Changing a nanobody's interface with epoxide hydrolase EphG

The target is the bacterial epoxide hydrolase EphG: MSADTPLAIAQSFLKAMEPLDYDTALKLVAPDCTYINPPPIGAVTGPAGIRAVLEPFFAPTLENEFRILRAAVSGDVVCLERLDRHKLADKWVELPVTGIFEIHDGLITYWRDYFDAATILNQWPRG

The starting nanobody, numbered sequentially rather than by an antibody scheme, is: QVQLVESGGGSVQAGGSLRLSCAASGSGFVPYRTGWYRQAPGKQRELVAAISRGGATRYADFVKGRFTISRDNAKNTVYLQMNSLKPEDTAVYYCKAKIGRRGSLDPPEHYWGQGTQVTVSS

Here is the predicted structure of the unmutated complex.
Amino acid sequence: MSADTPLAIAQSFLKAMEPLDYDTALKLVAPDCTYINPPPIGAVTGPAGIRAVLEPFFAPTLENEFRILRAAVSGDVVCLERLDRHKLADKWVELPVTGIFEIHDGLITYWRDYFDAATILNQWPRG
Amino acid sequence: QVQLVESGGGSVQAGGSLRLSCAASGSGFVPYRTGWYRQAPGKQRELVAAISRGGATRYADFVKGRFTISRDNAKNTVYLQMNSLKPEDTAVYYCKAKIGRRGSLDPPEHYWGQGTQVTVSS
């Protein structure tokens, strides 16, 4: 097991999520990790909580790309400016996202995304 | 090294059925999306159906409910069930997959199978 940097851990997590490889991605998540989204989703805890939010959201996607535009690191805190891209039936939907991660002992203990919910909801299939 | 192997092609009469299989061989890879494409003589290759790792599907308009794409995660295999086949479905059918290397930050790459012939006689 290599000693990866906080940046590498956050990058590896997002990379594994592109093909919805939850098993690989969630091994990088601490049992007590707090995952926060803008309302109404709010906060959930741990790998099971994260999966419960992400699986329904990504169900209609044919492809996902989490394009990192900028990264800033301060100790255990990683900030990633992203353009999240999701392929739905006949179109790509794009969402600017800024995410904050904290990494301790090689695991993500905090993940909070900031984005405009209306931008994504106006383009997403209705459930 | 990743290889895509198609099987299940053959000759059938109009109205018949065939089931195509696309098996991905290799270890340490994760498929993003797998699709079936076809190319008839003198025509460009066109999408038939696609399925994501998460199960989302897309079908070309000409399919009109006759074909169903599915996947078996345990066998790393994608299937195309083709029912109510017509002579115009005659083509070489190719599997195409977008595949990433597990544990790598490199972009995923596209792979094509060798193709399997489907012939539908009237």
């Amino acid at each position: 097991m290599s000693a990866d940097t906080p940046l590498a851990i956050a990058q590896s997590f997002l990379k594994a999520m592109e093909p919805l490889d939850y098993d690989t991605a969630l091994k990088l998540v601490a049992p007590d990790c707090t995952y926060i989204n803008p309302p109404p989703i709010g906060a959930v805890t741990g790998p099971a909580g994260i999966r419960a939010v992400l699986e329904p959201f990504f169900a209609p996607t044919l492809e996902n790309e989490f394009r990192i535009l900028r990264a800033a690191v301060s100790g255990d805190v990683v900030c990633l400016e992203r353009l999240d891209r999701h392929k739905l039936a006949d179109k790509w939907v794009e969402l600017p996202v800024t995410g904050i991660f904290e990494i301790h002992d090689g695991l993500i203990t905090y993940w909070r995304d900031y984005f405009d919910a209306a931008t994504i909801l106006n383009q997403w299939p209705r459930g | 090294q990743v290889q895509l192997v198609e099987s299940g092609g053959g000759s059938v009469q109009a109205g018949g059925s065939l089931r195509l299989s696309c098996a991905a061989s290799g270890s340490g890879f994760v498929p993003y999306r797998t699709g079936w494409y076809r190319q008839a003589p003198g025509k460009q290759r066109e999408l038939v159906a696609a399925i994501s790792r998460g199960g989302a599907t897309r079908y070309a308009d000409f399919v009109k409910g006759r074909f169903t794409i599915s996947r078996d995660n345990a066998k790393n295999t994608v299937y195309l069930q083709m029912n109510s086949l017509k002579p115009e479905d005659t083509a070489v059918y190719y599997c195409k997959a977008k595949i990433g290397r597990r544990g790598s930050l490199d972009p995923p790459e596209h792979y094509w199978g060798q193709g399997t012939q489907v012939t539908v006689s009237s």

Every structure and binding outcome described here comes from computation rather than experiment.

The first variant, A56M/D106G, is predicted to compromise binding severely. In the starting nanobody, A56 in CDR2 rests against the target's P60 and L62, while D106 in CDR3 makes a backbone hydrogen bond with the target's K15. The variant cannot be placed reliably on EphG, so there are no new contacts to read, and this pair alone does not tell us which change is responsible. The starting design remains the current lead.

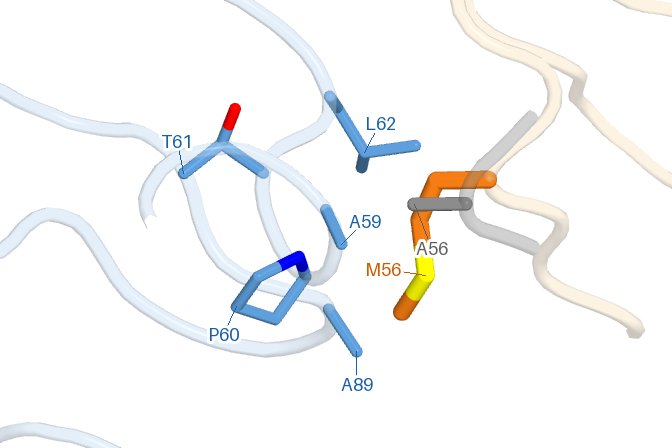
A56M beside target residues P60, T61, L62 and A89, with the old side chain in gray, the new one in orange and the target's residues in blue. Only one of the repeated predictions is pictured each time, with dashes for its possible hydrogen bonds; some don't hold up in repeat predictions, and the text doesn't count them.

A50Y/R58P gives a much worse predicted binder. Both positions are in CDR2, where A50 only grazes the target's L62, while R58 lies against L62 and A89 and hydrogen-bonds to the A89 backbone. Proline has neither arginine's reach nor its hydrogen-bond donors, and tyrosine needs much more room than alanine. Either could explain why no dependable binding geometry emerges.

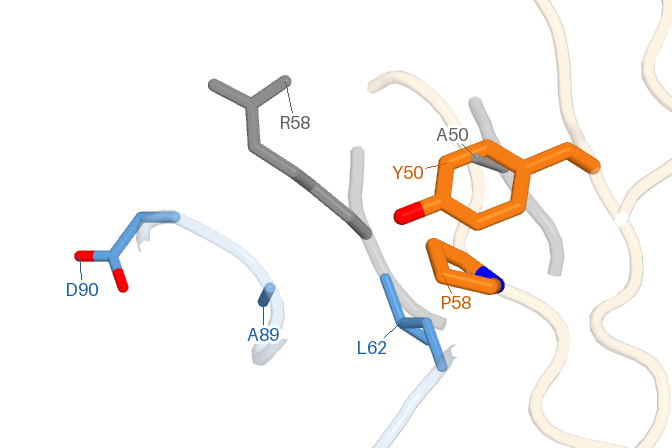
A50Y and R58P with target residues L62, A89 and D90.

For Y32L/R33K, the model returns greatly impaired binding to the target. In CDR1 of the current lead, Y32 covers the target's E18 and P19 and hydrogen-bonds to E18. Its neighbor R33 forms a salt bridge with the target's E63, but also sits near the target's positively charged K87. Leucine gives up the ring and hydroxyl, while lysine keeps the charge on a shorter side chain. The complex is too uncertain to separate these effects.

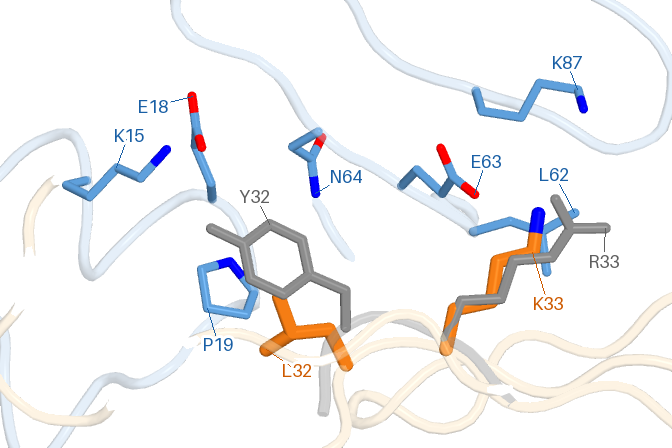
Y32L/R33K overlaid on the earlier pose, with target residues including E18, P19, E63 and K87.

In the P107Y variant, predicted recognition of the target is far poorer than in the current lead. P107 in CDR3 only brushes the target's K15, and the variant has no trustworthy placement, so the contacts do not explain a loss this large. Proline restricts the backbone, and it may help hold the loop in shape.

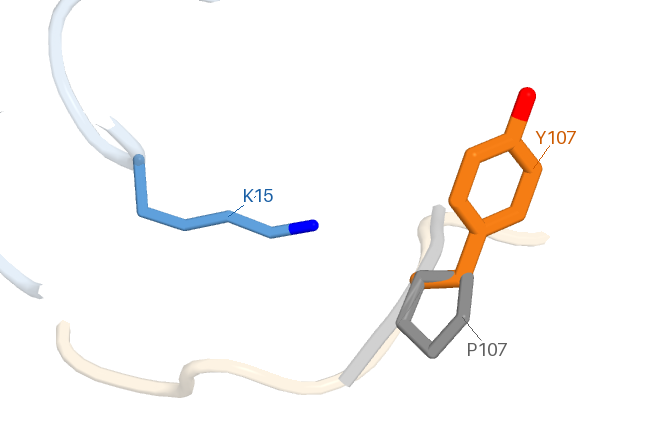
P107Y with the target's K15.

The Y32F variant's computed affinity is far lower than that of the current lead. Phenylalanine keeps the ring that lay over the target's E18 and P19 and removes only the hydroxyl, yet the nanobody no longer settles into a clear position. Loss of the hydrogen bond to E18 is the obvious suspect, although the ring's general polarity could matter as much as that particular bond.

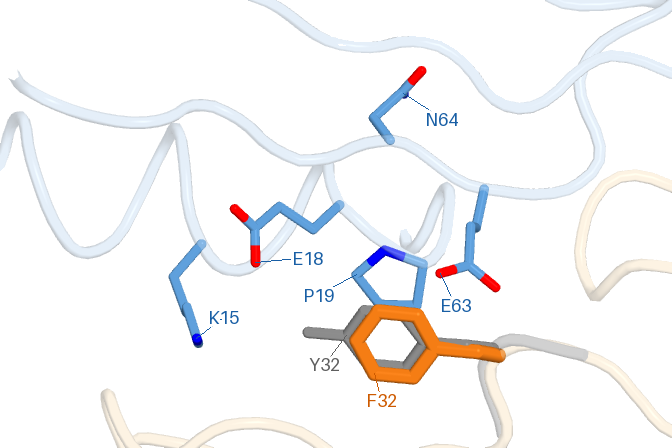
Y32F among target residues K15, E18, P19, E63 and N64.

By the prediction, A56R/E109Y appears to weaken binding drastically. A long, charged side chain replaces the alanine tucked against the target's nonpolar P60 and L62, which seems a poor match. E109 in CDR3 has no persistent contact with EphG, but a tyrosine there could affect the loop. With no credible complex to inspect, both explanations stay open.

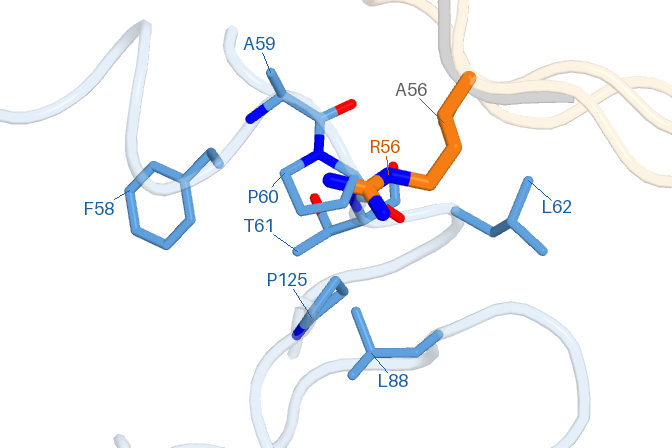
A56R superimposed on the earlier pose, near target residues including A59, P60, T61 and L62.

S52Q/L105Y: a far worse binder, as modelled. S52 in CDR2 hydrogen-bonds to the backbone of the target's T61 and touches L62, while L105 in CDR3 leans on the target's helical residues Q11 and K15. Glutamine may be too long to reproduce serine's close approach, and tyrosine may fit the helix less well than leucine. The variant's position is unresolved, and neither change is tested alone.

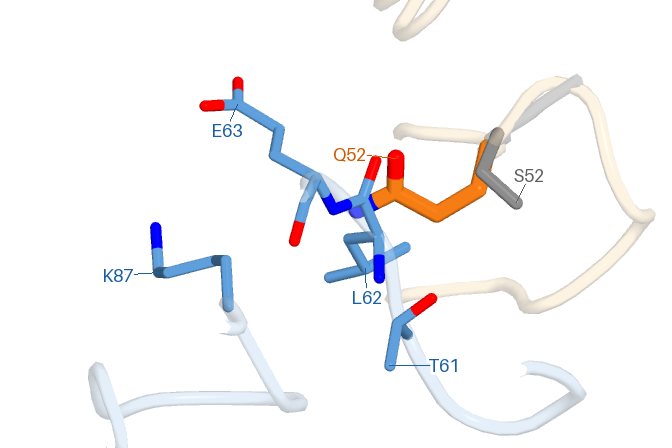
S52Q laid over the earlier pose, with target residues T61, L62, E63 and K87.

With A56M alone, the model indicates impaired binding. Here there is an interface to read: methionine keeps alanine's contacts with the target's P60 and L62 and also reaches T61 and A89. Touching more of the target does not make this a better design. The added contacts do not explain the loss, but a small residue may let CDR2 sit more comfortably against this surface.

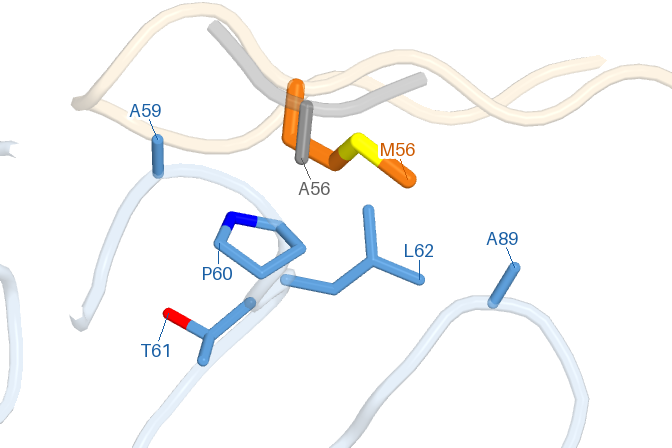
A56M with target residues A59, P60, T61, L62 and A89.

In the P108A variant, modelled recognition of EphG is poorer than in the current lead. Proline and alanine both make only glancing contact with the target's K15, so nothing obvious is lost at the interface. As with the neighboring P107, I suspect the proline contributes through the conformation of CDR3.

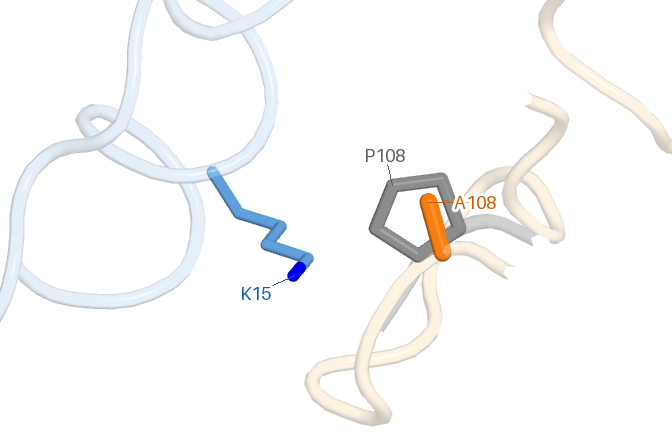
P108A beside the target's K15.

The expected affinity of R102L/D106S is much lower than that of the current lead, which is still the starting design. R102 in CDR3 makes a salt bridge with the target's D21 and a hydrogen bond to T24, and a leucine side chain can supply neither. Serine at binder position 106 could in principle keep the backbone bond with the target's K15. That makes R102L the likelier cause, but the changes come together and the variant yields no reliable pose.

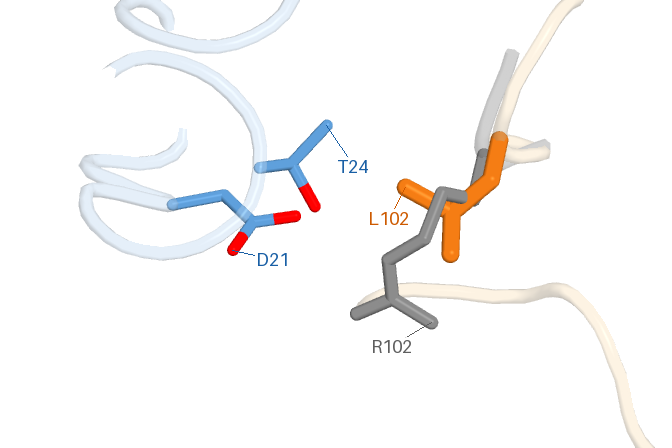
R102L overlaid on the earlier pose, with target residues D21 and T24.

R33I/D106G is predicted to boost binding. Isoleucine gives up arginine's salt bridge with the target's E63, but still lies against that residue and now touches L62 as well. It also removes the positive charge next to the target's K87. Nonpolar packing and relief from repulsion plausibly outweigh the lost ion pair. In CDR3, G106 keeps the backbone hydrogen bond with the target's K15. This variant alone cannot divide the credit, and both changes are carried forward in the new lead.

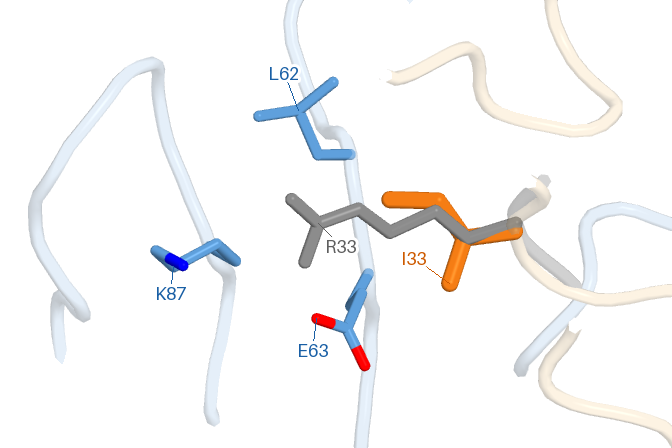
R33I with target residues L62, E63 and K87.

For Y32R on this background, the model reports severely impaired binding. In the current lead, Y32 still rests on the target's E18 and P19, although its hydrogen bond to E18 is gone, so that bond is not essential here. Arginine might look like a natural partner for the glutamate, but no convincing complex forms. A flexible, charged chain is probably a poor substitute for a ring against P19.

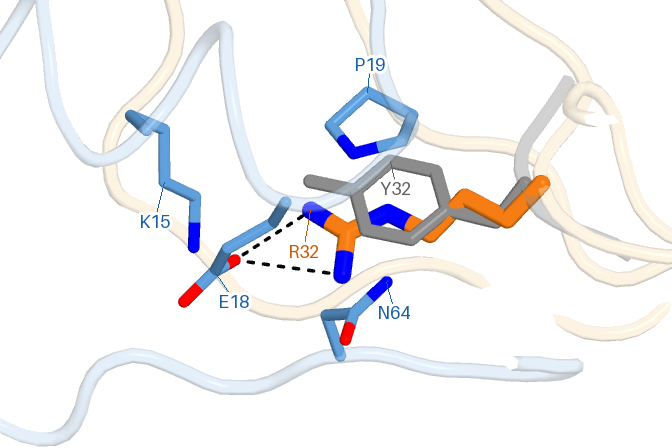
Y32R among target residues K15, E18, P19 and N64.

P31R/I33S makes a much worse predicted binder. P31 in CDR1 just skims the target's P19, while I33 sits against the target's L62 and E63. Serine would remove most of that nonpolar packing, and arginine adds charge and flexibility to the same loop. The nanobody's placement becomes too uncertain to tell which matters more.

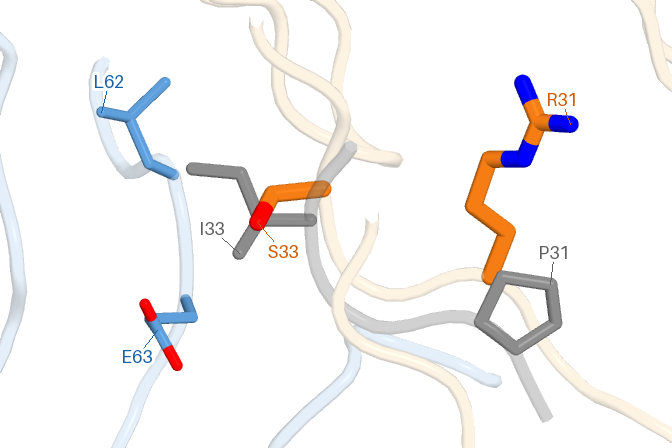
P31R and I33S with target residues L62 and E63.

For P31I, the model returns improved binding to the target. Isoleucine makes only the same marginal contact with the target's P19 that proline did, so the contacts do not account for the gain. Exchanging proline's constrained ring for a branched side chain may let CDR1 present Y32 and I33 more favorably. The change is kept, making the current lead P31I/R33I/D106G.

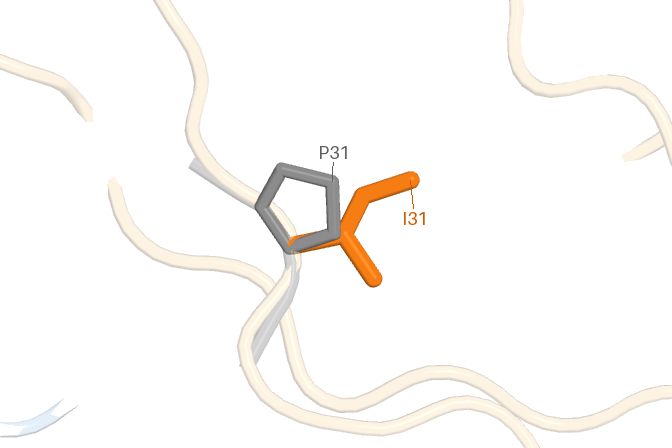
P31I, with no target residue close enough to be drawn.

In the I31Y/P108L variant, computed recognition of the target is far poorer than in the current lead. Both binder residues are peripheral, with I31 grazing the target's P19 and P108 its K15, yet the variant has no well-defined binding mode. An effect on loop shape seems plausible. That would agree with the loss from P108A, although the bulky tyrosine in CDR1 may also contribute.

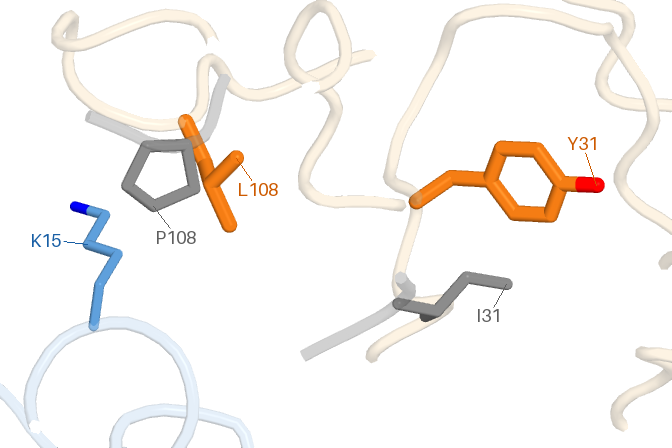
I31Y/P108L superimposed on the earlier pose, with the target's K15.

The G106D variant's predicted affinity is about the same as that of the current lead. Restoring the original aspartate preserves the backbone hydrogen bond with the target's K15, as one would expect of a contact that does not use the binder's side chain. This suggests that R33I supplied most of the gain in R33I/D106G, with the caveat that I31 is now present too. The current lead keeps its glycine.

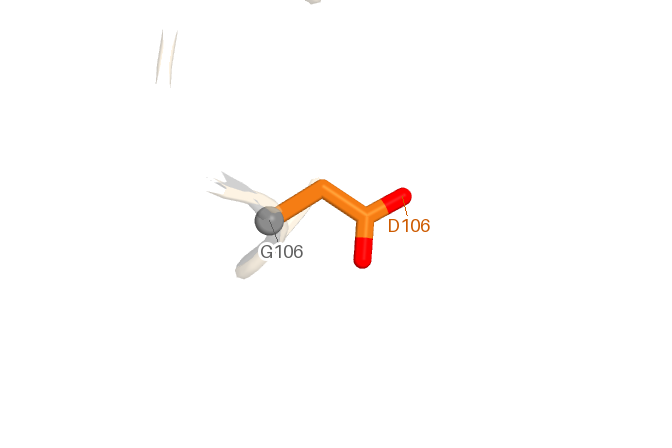
G106D, with no target residue near enough to appear.

Y32H/R102K appears roughly neutral for predicted binding. Histidine lies against the target's E18 and P19 as tyrosine did. Since phenylalanine and arginine fared badly, as did leucine in a pair, a polar aromatic ring may be what suits this position, though those changes were made on different backgrounds. Lysine retains the charge at binder position 102 but only grazes the target's D21 and T24, losing the salt bridge and hydrogen bond. Meanwhile the binder's L105 gains a backbone hydrogen bond with the target's K15, which may compensate. Neither change is carried forward.

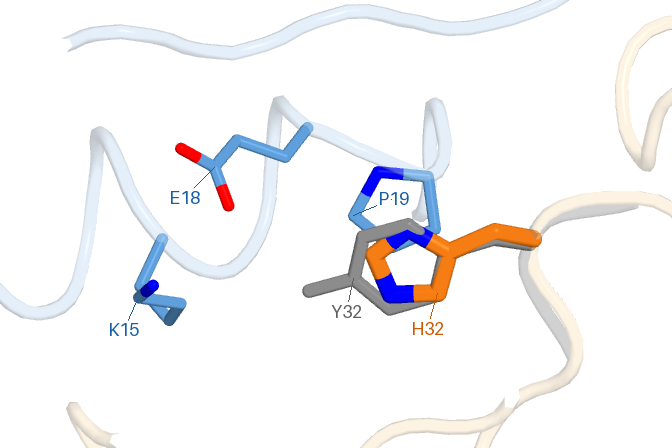
Y32H with target residues K15, E18 and P19.

The best design overall is P31I/R33I/D106G, which has a confidently modelled interface and is predicted to bind far better than the starting nanobody. Its sequence is: QVQLVESGGGSVQAGGSLRLSCAASGSGFVIYITGWYRQAPGKQRELVAAISRGGATRYADFVKGRFTISRDNAKNTVYLQMNSLKPEDTAVYYCKAKIGRRGSLGPPEHYWGQGTQVTVSS

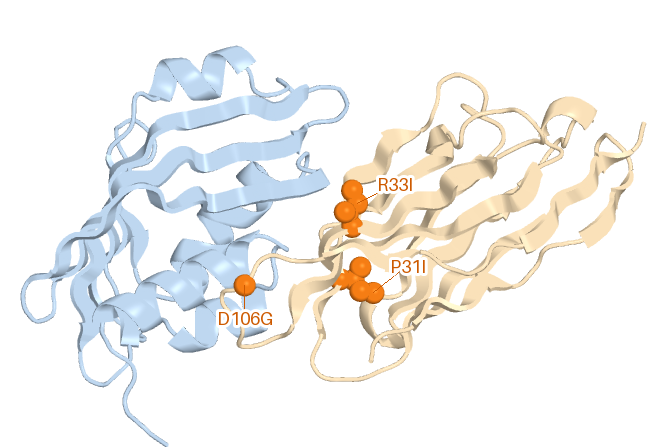
The whole final complex, with EphG in pale blue, the nanobody in pale orange and the side chains that differ from the start as orange spheres.

The predictions favor a binder that engages two stretches of EphG. On the first, from Q11 to T24, the nanobody's V30 and R53 lie against the target's P19 and D21, and a polar aromatic residue at binder position 32 covers E18 and P19. The acidic D21 pairs with the binder's R53 and R102, the latter also bonding to the target's T24. Lysine at 102 is tolerated, at least alongside H32. The binder's L105 supplies a nonpolar side chain against the target's Q11 and K15, while position 106 works through its backbone and accepts glycine or aspartate.

On the second stretch, from P60 to E63, the models favor small binder residues at 52 and 56: serine to meet the target's T61 backbone, and alanine against its P60 and L62. The binder's R58 also rests on L62, although it ends up near the target's like-charged K87. At binder position 33, isoleucine appears preferable to arginine, leaving the binder's K98 to pair with the target's E63.

The predictions argue against enlarging binder position 56, putting phenylalanine or arginine at 32, or replacing the CDR3 prolines at 107 and 108, and probably against a positive charge at 33. Lightly contacting loop positions need individual attention, since the models prefer those prolines in CDR3 yet favor isoleucine over proline at position 31 in CDR1.